The surface this binder covers combines a flat, greasy patch with a rim of positive charge. One helix of the target offers phenylalanine, histidine, two small alanines and two arginines. Beside it runs a short strand whose backbone is open to pairing, and a second helix adds another arginine, a cysteine and a phenylalanine. The target is D,D-heptose 1,7-bisphosphate phosphatase from a Gammaproteobacteria bacterium, an enzyme that helps make a sugar building block of the bacterial outer membrane. Everything below, structures and outcomes alike, is computed by a structure prediction model, and no experiment has tested it.

Target sequence: MSLPLWQTLPVRWVLLDRDGVINHDSSEYVRSADQWRPIDGSIEAMARLYAAGCKLAVVTNQSGIGRNYYGRSELFAMHRKMATLLARQGAQVEAVLFCPHLADADCDCRKPAAGMLHRVMNCFGFSADQAVLVGDAERDLAAAAEVDINGVRVGDAGDYPTLAEWVDRLLGITQ

Starting binder, 67 residues: MSEEIKKLEEKVLKVIKELGIDPDEKGEMYEFENDKYRYAFYTSDGILFLYSKDKKGYEEQYILRLK

Structure prediction before any mutation:
């Protein structure tokens, strides 16, 4: 019987899109902590990754800020809710990087540009072969490919319906 | 973690101690900046949230459990 994939590799970083991966997305934007609702199993899956020795970071486009639908205080309240849920399971993310810009802002950070990925790699000192990126859209895969990070797509158009199902496959162990 | 962020964490932890901030309660946000960065921090539920924005416009929030 083969070992689970991650057990044959060095300590891994898992970079996560937020909306559609950790929490339910909305065509009208997630504008408050009350509207920020975890997808069933995502918090638990993040905690399993953390318990397995992975480090976690969130890398997210948040153009709702650029549209003035919500501000940084609302975004930070969402991050506080997420961090509290993770802490109850003994887990954490190391950082959230976010891009507040609209698509026409010509910035380096908005995915599919890779600026936030370069930034998190430099800040924490890891290379592309030590990381995977999990997203729900083509722009996530494109950003990952730009820095040679392996991309995993979840959701209706992805290889796995949810983050939790990908983590089940990755770790290979059920109780 | 970069040396610059580690030094910032050390400074913030010292300020938390000197001001007697209870990290288990939702705290006030403290803001400061230097010639390269704008920073803010607050604590809630034993967690330190450290926000930074550099001059290039990159925005990030570091999250550190204090317990």
């Amino acid at each position: 019987m083969s070992l689970p994939l991650w057990q044959t590799l060095p300590v891994r970083w898992v970079l996560l899109d937020r909306d559609g991966v950790i929490n339910h997305d909305s065509s009208e934007y997630v504008r408050s902590a009350d509207q920020w609702r975890p997808i069933d199993g995502s918090i638990e899956a993040m905690a399993r990754l953390y318990a397995a020795g992975c480090k976690l970071a969130v890398v997210t486009n948040q153009s709702g800020i650029g549209r003035n639908y919500y501000g940084r205080s609302e975004l930070f309240a969402m991050h506080r809710k997420m961090a509290t849920l993770l802490a109850r399971q003994g887990a954490q993310v190391e950082a959230v990087l976010f891009c507040p810009h609209l698509a026409d802002a010509d910035c380096d950070c908005r995915k599919p540009a890779a600026g936030m990925l370069h930034r998190v790699m430099n800040c924490f000192g890891f290379s592309a072969d030590q990381a995977v990126l999990v997203g729900d859209a083509e722009r996530d895969l494109a950003a990952a490919a730009e820095v040679d990070i392996n991309g995993v797509r979840v959701g209706d158009a992805g290889d796995y319906p949810t983050l939790a199902e990908w983590v089940d496959r990755l770790l290979g162990i059920t109780q | 973690m970069s040396e610059e962020i580690k030094k910032l964490e050390e400074k913030v932890l010292k300020v938390i101690k000197e001001l007697g901030i209870d990290p288990d309660e939702k705290g006030e946000m403290y803001e400061f900046e230097n010639d390269k960065y704008r920073y803010a921090f607050y604590t809630s539920d034993g967690i330190l949230f450290l926000y930074s924005k550099d001059k290039k416009g990159y925005e990030e929030q570091y999250i550190l459990r204090l317990k």

The binder's last strand, strand 4, lies along the target's exposed strand. Backbone hydrogen bonds join binder Glu59 to target Phe98, Gln61 to Val96 and Ile63 to Glu94. Around this seam, binder Phe49 and Ile47 cover target Ala83, while Glu59, Asp54 and Glu60 meet target arginines. Each trial below alters the incumbent, the best design so far, and replaces it only if the prediction improves.

Trial 1 makes one change in strand 4, Tyr58 to Asn. It is predicted to improve binding, and the changed design becomes the incumbent. Tyr58 lies against target Cys109, Gly115 and Arg119; Asn58 keeps only Arg119. Fewer contacts do not mean a worse score here, perhaps because a small polar side chain suits the space beside a charged arginine better than a bulky ring.

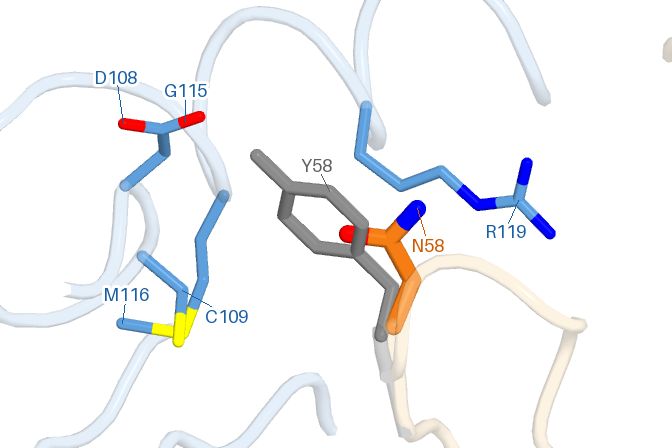
Tyr58 to Asn, with the old side chain in gray, the new one in orange and target residues Asp108, Cys109, Gly115, Met116 and Arg119 in blue. Here and below, any dashes link polar atoms that lie close in one sampled model; a bond that most other predictions lack is treated as absent in the text.

Trial 2 turns to the binder's first residue, Met1 to Phe. The variant scores below the incumbent, which stays. Both side chains rest on target Phe124, and Phe1 even adds a backbone hydrogen bond with Cys123. Binder Arg65 loses its bond to the backbone of target Gly90, but the contacts do not clearly explain the result.

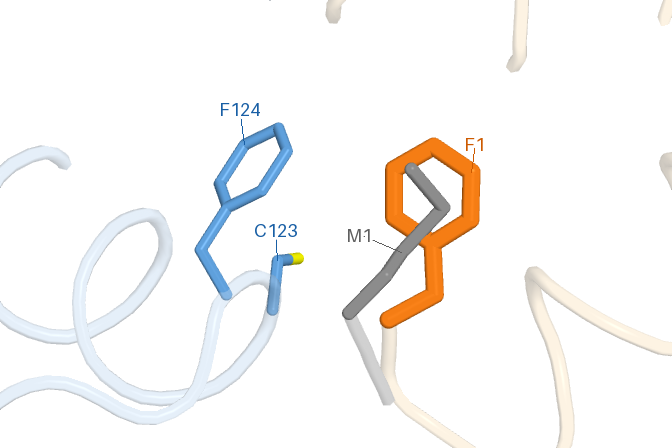
Met1 to Phe, shown with target residues Cys123 and Phe124.

Trial 3 combines Tyr42 to Glu, Asn58 to Glu, Ile63 to Asn and Arg65 to Gln. Together they are expected to hurt binding badly, and the incumbent stays. The model no longer settles on a placement for the binder. In the incumbent, Tyr42 packs on and hydrogen-bonds to target Arg80, and Arg65 reaches the backbone of Gly90 and lies against Gln92. Either loss might matter, but four changes at once cannot be separated.

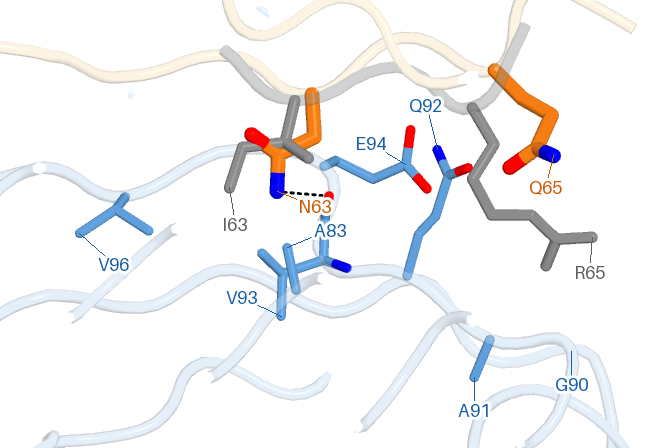
Ile63 to Asn and Arg65 to Gln, shown with target residues Ala83, Gly90, Ala91, Gln92, Val93, Glu94 and Val96.

Trial 4 shortens an acid in strand 4, Glu60 to Asp. Predicted binding is essentially unchanged, so the incumbent is kept. Asp60 still packs on target Leu97 and still forms a salt bridge with Arg119. Keeping the negative charge probably explains the even result, although nearby contacts shift and binder Asp54 loses its own salt bridge with Arg119.

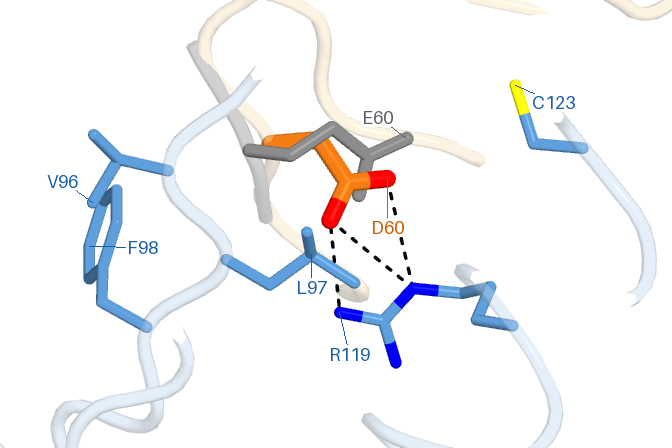
Glu60 to Asp, shown with target residues Val96, Leu97, Phe98, Arg119 and Cys123.

Trial 5 brings Met29 to Ala, Phe49 to Met, Asp54 to Glu and Arg65 to Ile. Predicted binding is far weaker, and the incumbent remains. Before the changes, Met29 covers target Phe76, Phe49 spans Arg80 and Ala83, Asp54 pairs with Arg119, and Arg65 holds the Gly90 backbone. Afterwards the binder has no dependable position, so the damage cannot be assigned to one residue.

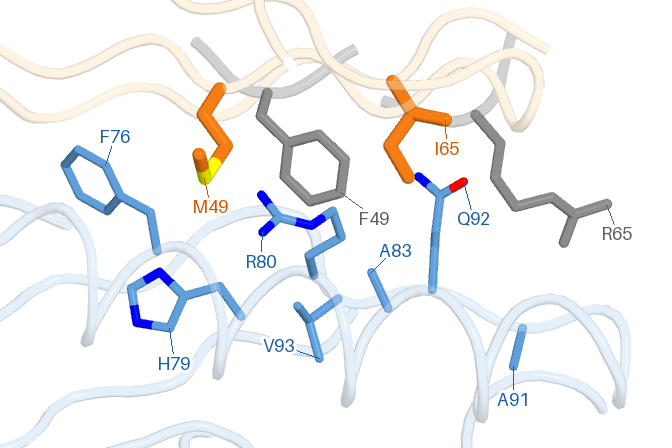
Phe49 to Met and Arg65 to Ile, laid onto the earlier design's pose, with target residues Phe76, His79, Arg80, Ala83, Ala91, Gln92 and Val93.

Trial 6 joins Met1 to Leu, Ser44 to Tyr, Asn58 to Tyr and Glu59 to Ile. The set is expected to reduce affinity sharply; the incumbent stands. Glu59 makes a salt bridge with target Arg72, which isoleucine cannot do, and Asn58 goes back to the starting tyrosine. The modelled placement is again unreliable, and the four effects remain tangled.

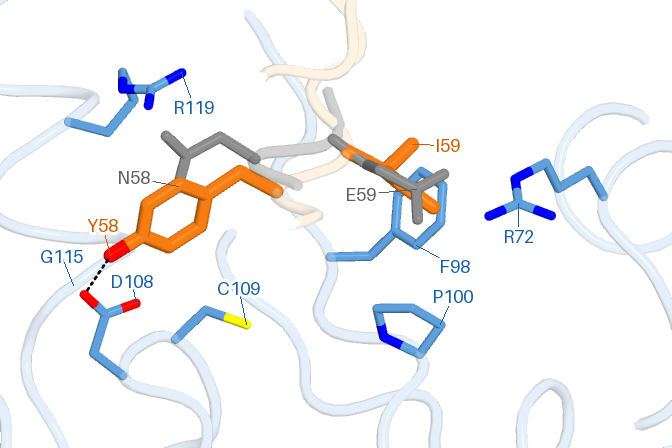
Asn58 to Tyr and Glu59 to Ile, shown with target residues Arg72, Phe98, Pro100, Asp108, Cys109, Gly115 and Arg119.

Trial 7 isolates one position in strand 3, Phe49 to Val. It scores far below the incumbent, which is retained. Phe49 lies across target Arg80 and Ala83, and with valine the model finds no trustworthy placement. Valine is smaller and lacks the flat ring, so it probably leaves this patch poorly covered.

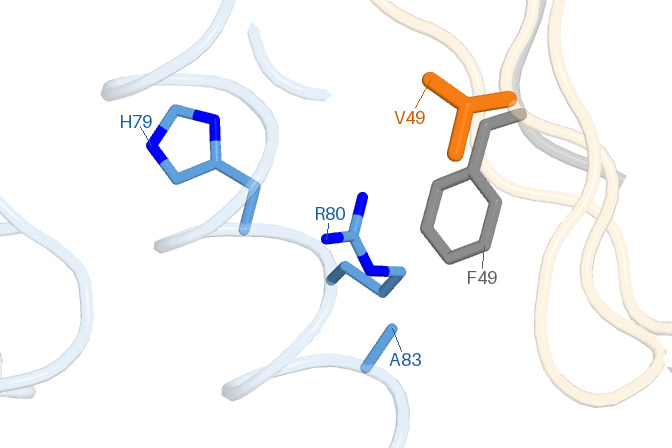
Phe49 to Val, shown with target residues His79, Arg80 and Ala83.

Trial 8 puts a charge in strand 3, Ile47 to Glu. Binding is predicted to be much impaired, so the incumbent holds. Ile47 sits snugly on target Ala83, whereas Glu47 only grazes Ala83 and Gln92. A charged side chain likely fits poorly against a small greasy residue. Binder Tyr42 and Arg65 also lose hydrogen bonds to the target.

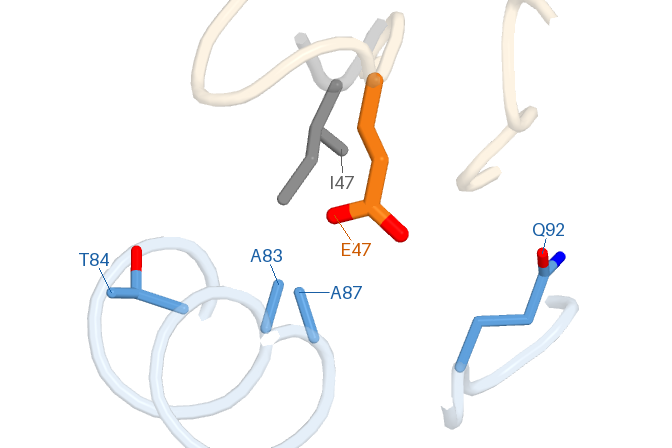
Ile47 to Glu, shown with target residues Ala83, Thr84, Ala87 and Gln92.

Trial 9 swaps an acid for its neutral look-alike, Glu59 to Gln. This is expected to hurt a great deal, and the incumbent stays. Gln59 keeps the backbone bond with target Phe98 and the packing on it, but the salt bridge with Arg72 is gone. Binder Glu31 now pairs with that arginine, apparently without making up the loss. The likely lesson is that the charge itself counts at position 59.

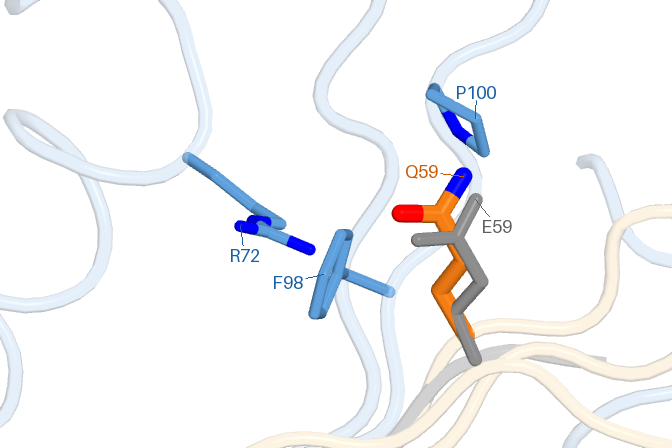
Glu59 to Gln, shown with target residues Arg72, Phe98 and Pro100.

Trial 10 trims a side chain near the end of strand 4, Ile63 to Val. Predicted binding is weaker, and the incumbent is unchanged. Val63 keeps the backbone bond with target Glu94 and gains contact with Val93. Elsewhere, binder Tyr42 and Arg65 lose hydrogen bonds, but nothing at position 63 itself accounts for the drop.

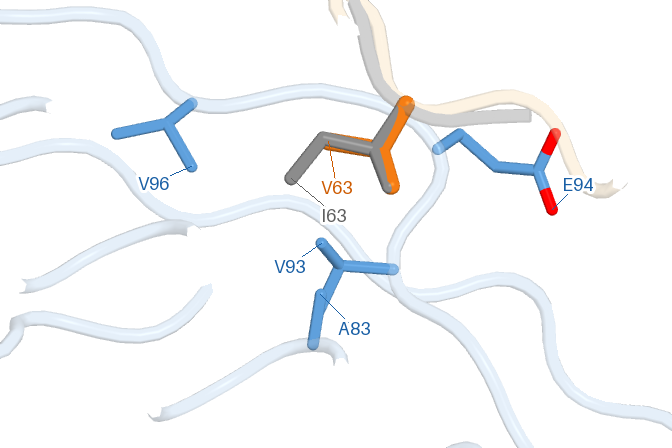
Ile63 to Val, shown with target residues Ala83, Val93, Glu94 and Val96.

Trial 11 gathers Phe49 to Tyr, Glu59 to Trp, Tyr62 to Leu and Arg65 to Lys. The combination scores far below the incumbent, which is kept. Tyr62 normally packs on target Ala95 and Phe124, and Glu59 on Phe98 while pairing with Arg72. Trial 9 makes the lost charge at 59 a plausible contributor, but the model offers no firm placement from which to judge the rest.

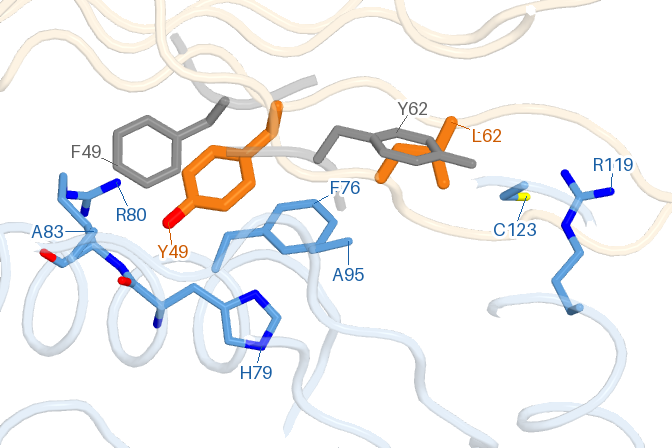
Phe49 to Tyr and Tyr62 to Leu, laid onto the earlier design's pose, with target residues Phe76, His79, Arg80, Ala83, Ala95, Arg119 and Cys123.

Trial 12 pairs two changes away from the target, Val12 to Ser and Phe32 to Gly, with two near it, Tyr42 to Phe and Lys53 to Leu. Binding is predicted to be severely impaired, and the incumbent remains. Tyr42 touches target Arg80, and Lys53 sits near the like-charged Arg72. Phe32 has no steady target contact, so its loss might instead disturb the binder's own fold, though this trial cannot show that.

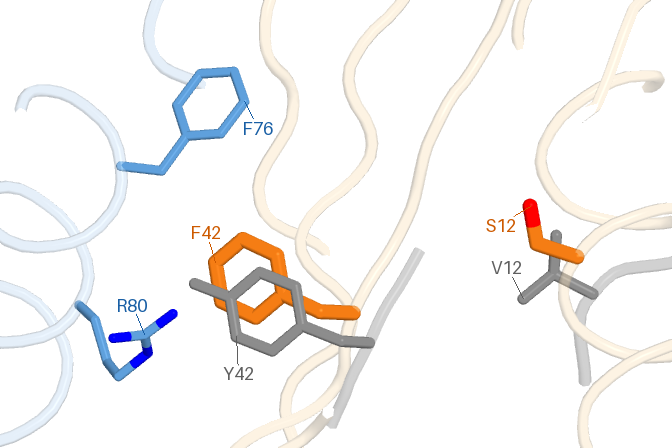
Val12 to Ser and Tyr42 to Phe, shown with target residues Phe76 and Arg80.

Trial 13 makes the central strand 4 residue greasy, Gln61 to Leu. It is expected to reduce affinity greatly; the incumbent stays. Leu61 keeps the backbone bond with target Val96 but loses both the hydrogen bond to His79 and the packing on Phe76. Leucine's side chain cannot hydrogen-bond, which probably leaves His79 without its partner.

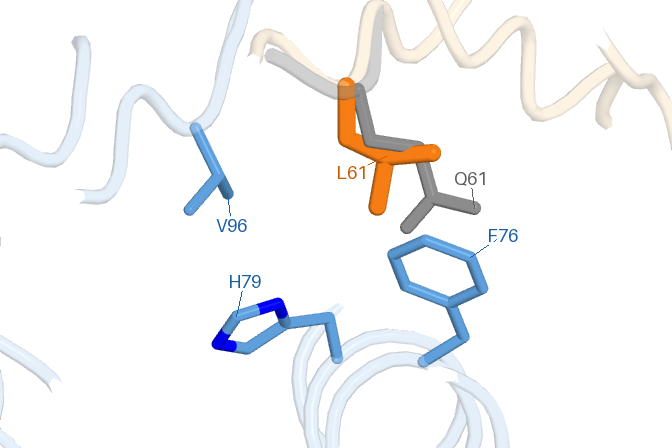
Gln61 to Leu, shown with target residues Phe76, His79 and Val96.

Trial 14 mixes Ile5 to Leu, Glu28 to Asn, Arg38 to Lys and Tyr62 to Arg. The variant scores below the incumbent, which is not replaced. Arg62 still touches target Phe124 but gives up Ala95, and binder Ser2 loses its backbone bond with Cys123. Swapping an aromatic ring for a charge may hurt on this greasy patch, but the other three changes cloud the picture.

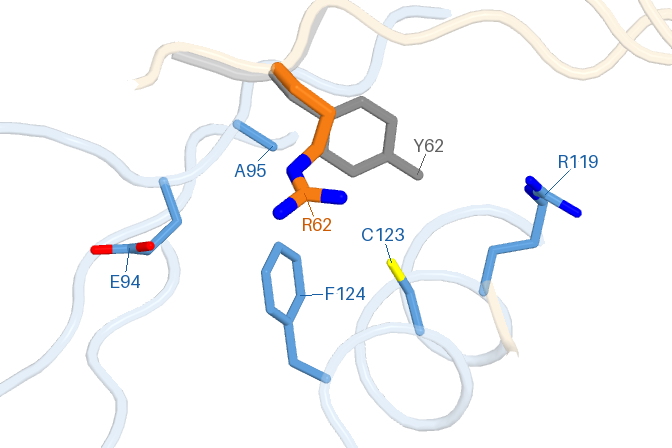
Tyr62 to Arg, shown with target residues Glu94, Ala95, Arg119, Cys123 and Phe124.

Trial 15 changes a strand 3 acid, Asp54 to His. Predicted binding is far weaker, so the incumbent stays. Asp54 forms a salt bridge with target Arg119; histidine brings no negative charge to replace it, the likeliest reason the model loses a confident placement.

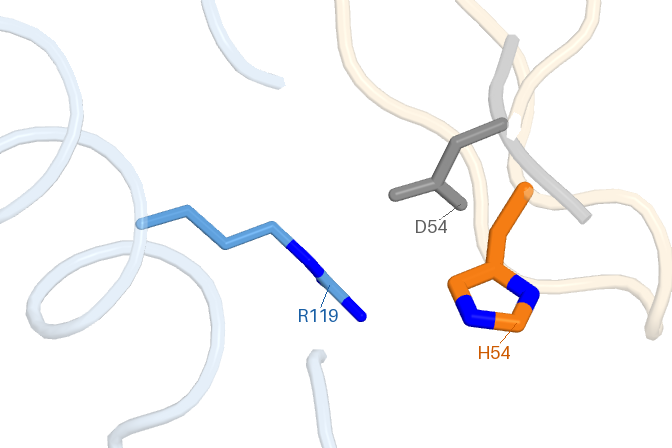
Asp54 to His, shown with target residue Arg119.

Trial 16 tests Tyr42 to Phe on its own. It is predicted to improve binding and becomes the new incumbent. Phe42 gives up the hydrogen bond to target Arg80 but still packs there and now also meets Phe76. A purely greasy ring plausibly suits that aromatic neighbor. The same change appears in trial 12, so the collapse there more likely comes from its companions.

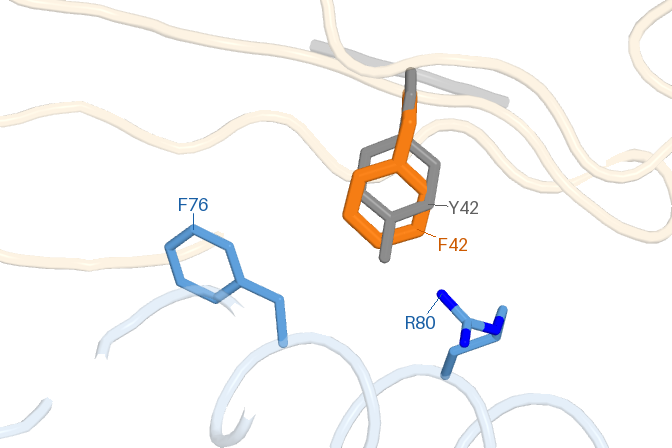
Tyr42 to Phe, shown with target residues Phe76 and Arg80.

Trial 17 applies Ser44 to Gln, Ile47 to Gly, Asp54 to Thr and Gln61 to Leu. Together they are expected to hurt severely, and the incumbent stays. Gln61 to Leu is already harmful alone in trial 13, and glycine at 47 has no side chain to cover target Ala83. How much each change adds is unclear.

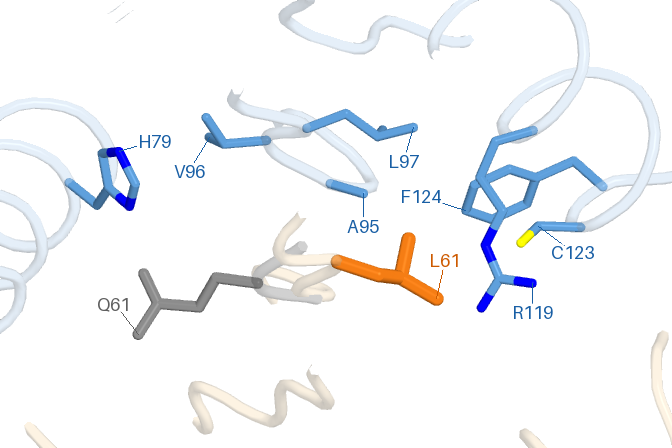
Gln61 to Leu, laid onto the earlier design's pose, with target residues His79, Ala95, Val96, Leu97, Arg119, Cys123 and Phe124.

Trial 18 combines Glu9 to Val, Val12 to Ser, Tyr37 to Phe and Glu60 to Ser. The set scores above the incumbent and replaces it. The first three positions have no steady target contact before or after. At 60, a salt bridge with target Arg119 and packing on Leu97 give way to a hydrogen bond to Arg119. The contacts do not reveal which change helps.

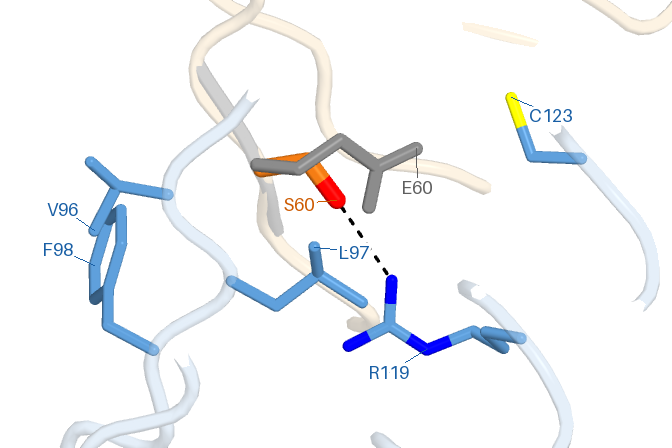
Glu60 to Ser, shown with target residues Val96, Leu97, Phe98, Arg119 and Cys123.

The design from trial 18 is the best overall, with predicted binding far stronger than the starting binder's. It carries Asn58, Phe42, Val9, Ser12, Phe37 and Ser60.

Final binder sequence: MSEEIKKLVEKSLKVIKELGIDPDEKGEMYEFENDKFRYAFFTSDGILFLYSKDKKGNESQYILRLK

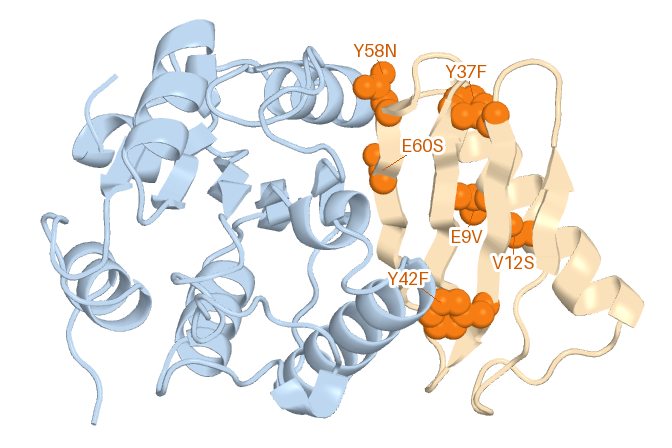
The whole final complex, with the target in pale blue, the binder in pale orange and the side chains that differ from the start as orange spheres.

What does this target want from a binder? The predictions favor a strand laid along target residues 94 to 98, with side chains matched to what flanks it. Position 59 needs a negative charge for Arg72, since even glutamine fails. Position 61 needs glutamine's polarity for His79, not leucine. Position 54 favors aspartate facing Arg119; histidine fails alone, while glutamate and threonine fail only in company.

On the greasy side, position 49 wants a phenylalanine over Arg80 and Ala83, and position 47 a greasy side chain such as isoleucine, not a charge. Phenylalanine at 42 is favored over tyrosine beside Phe76. Near Arg119, asparagine at 58 beats tyrosine, and position 60 seems tolerant: aspartate changes little, and serine appears in a successful set. Isoleucine at 63 and methionine at 1 are best left alone, though the contacts do not say why. Tyr62 and Arg65 look worth keeping, but they are altered only alongside other changes, so that advice is tentative.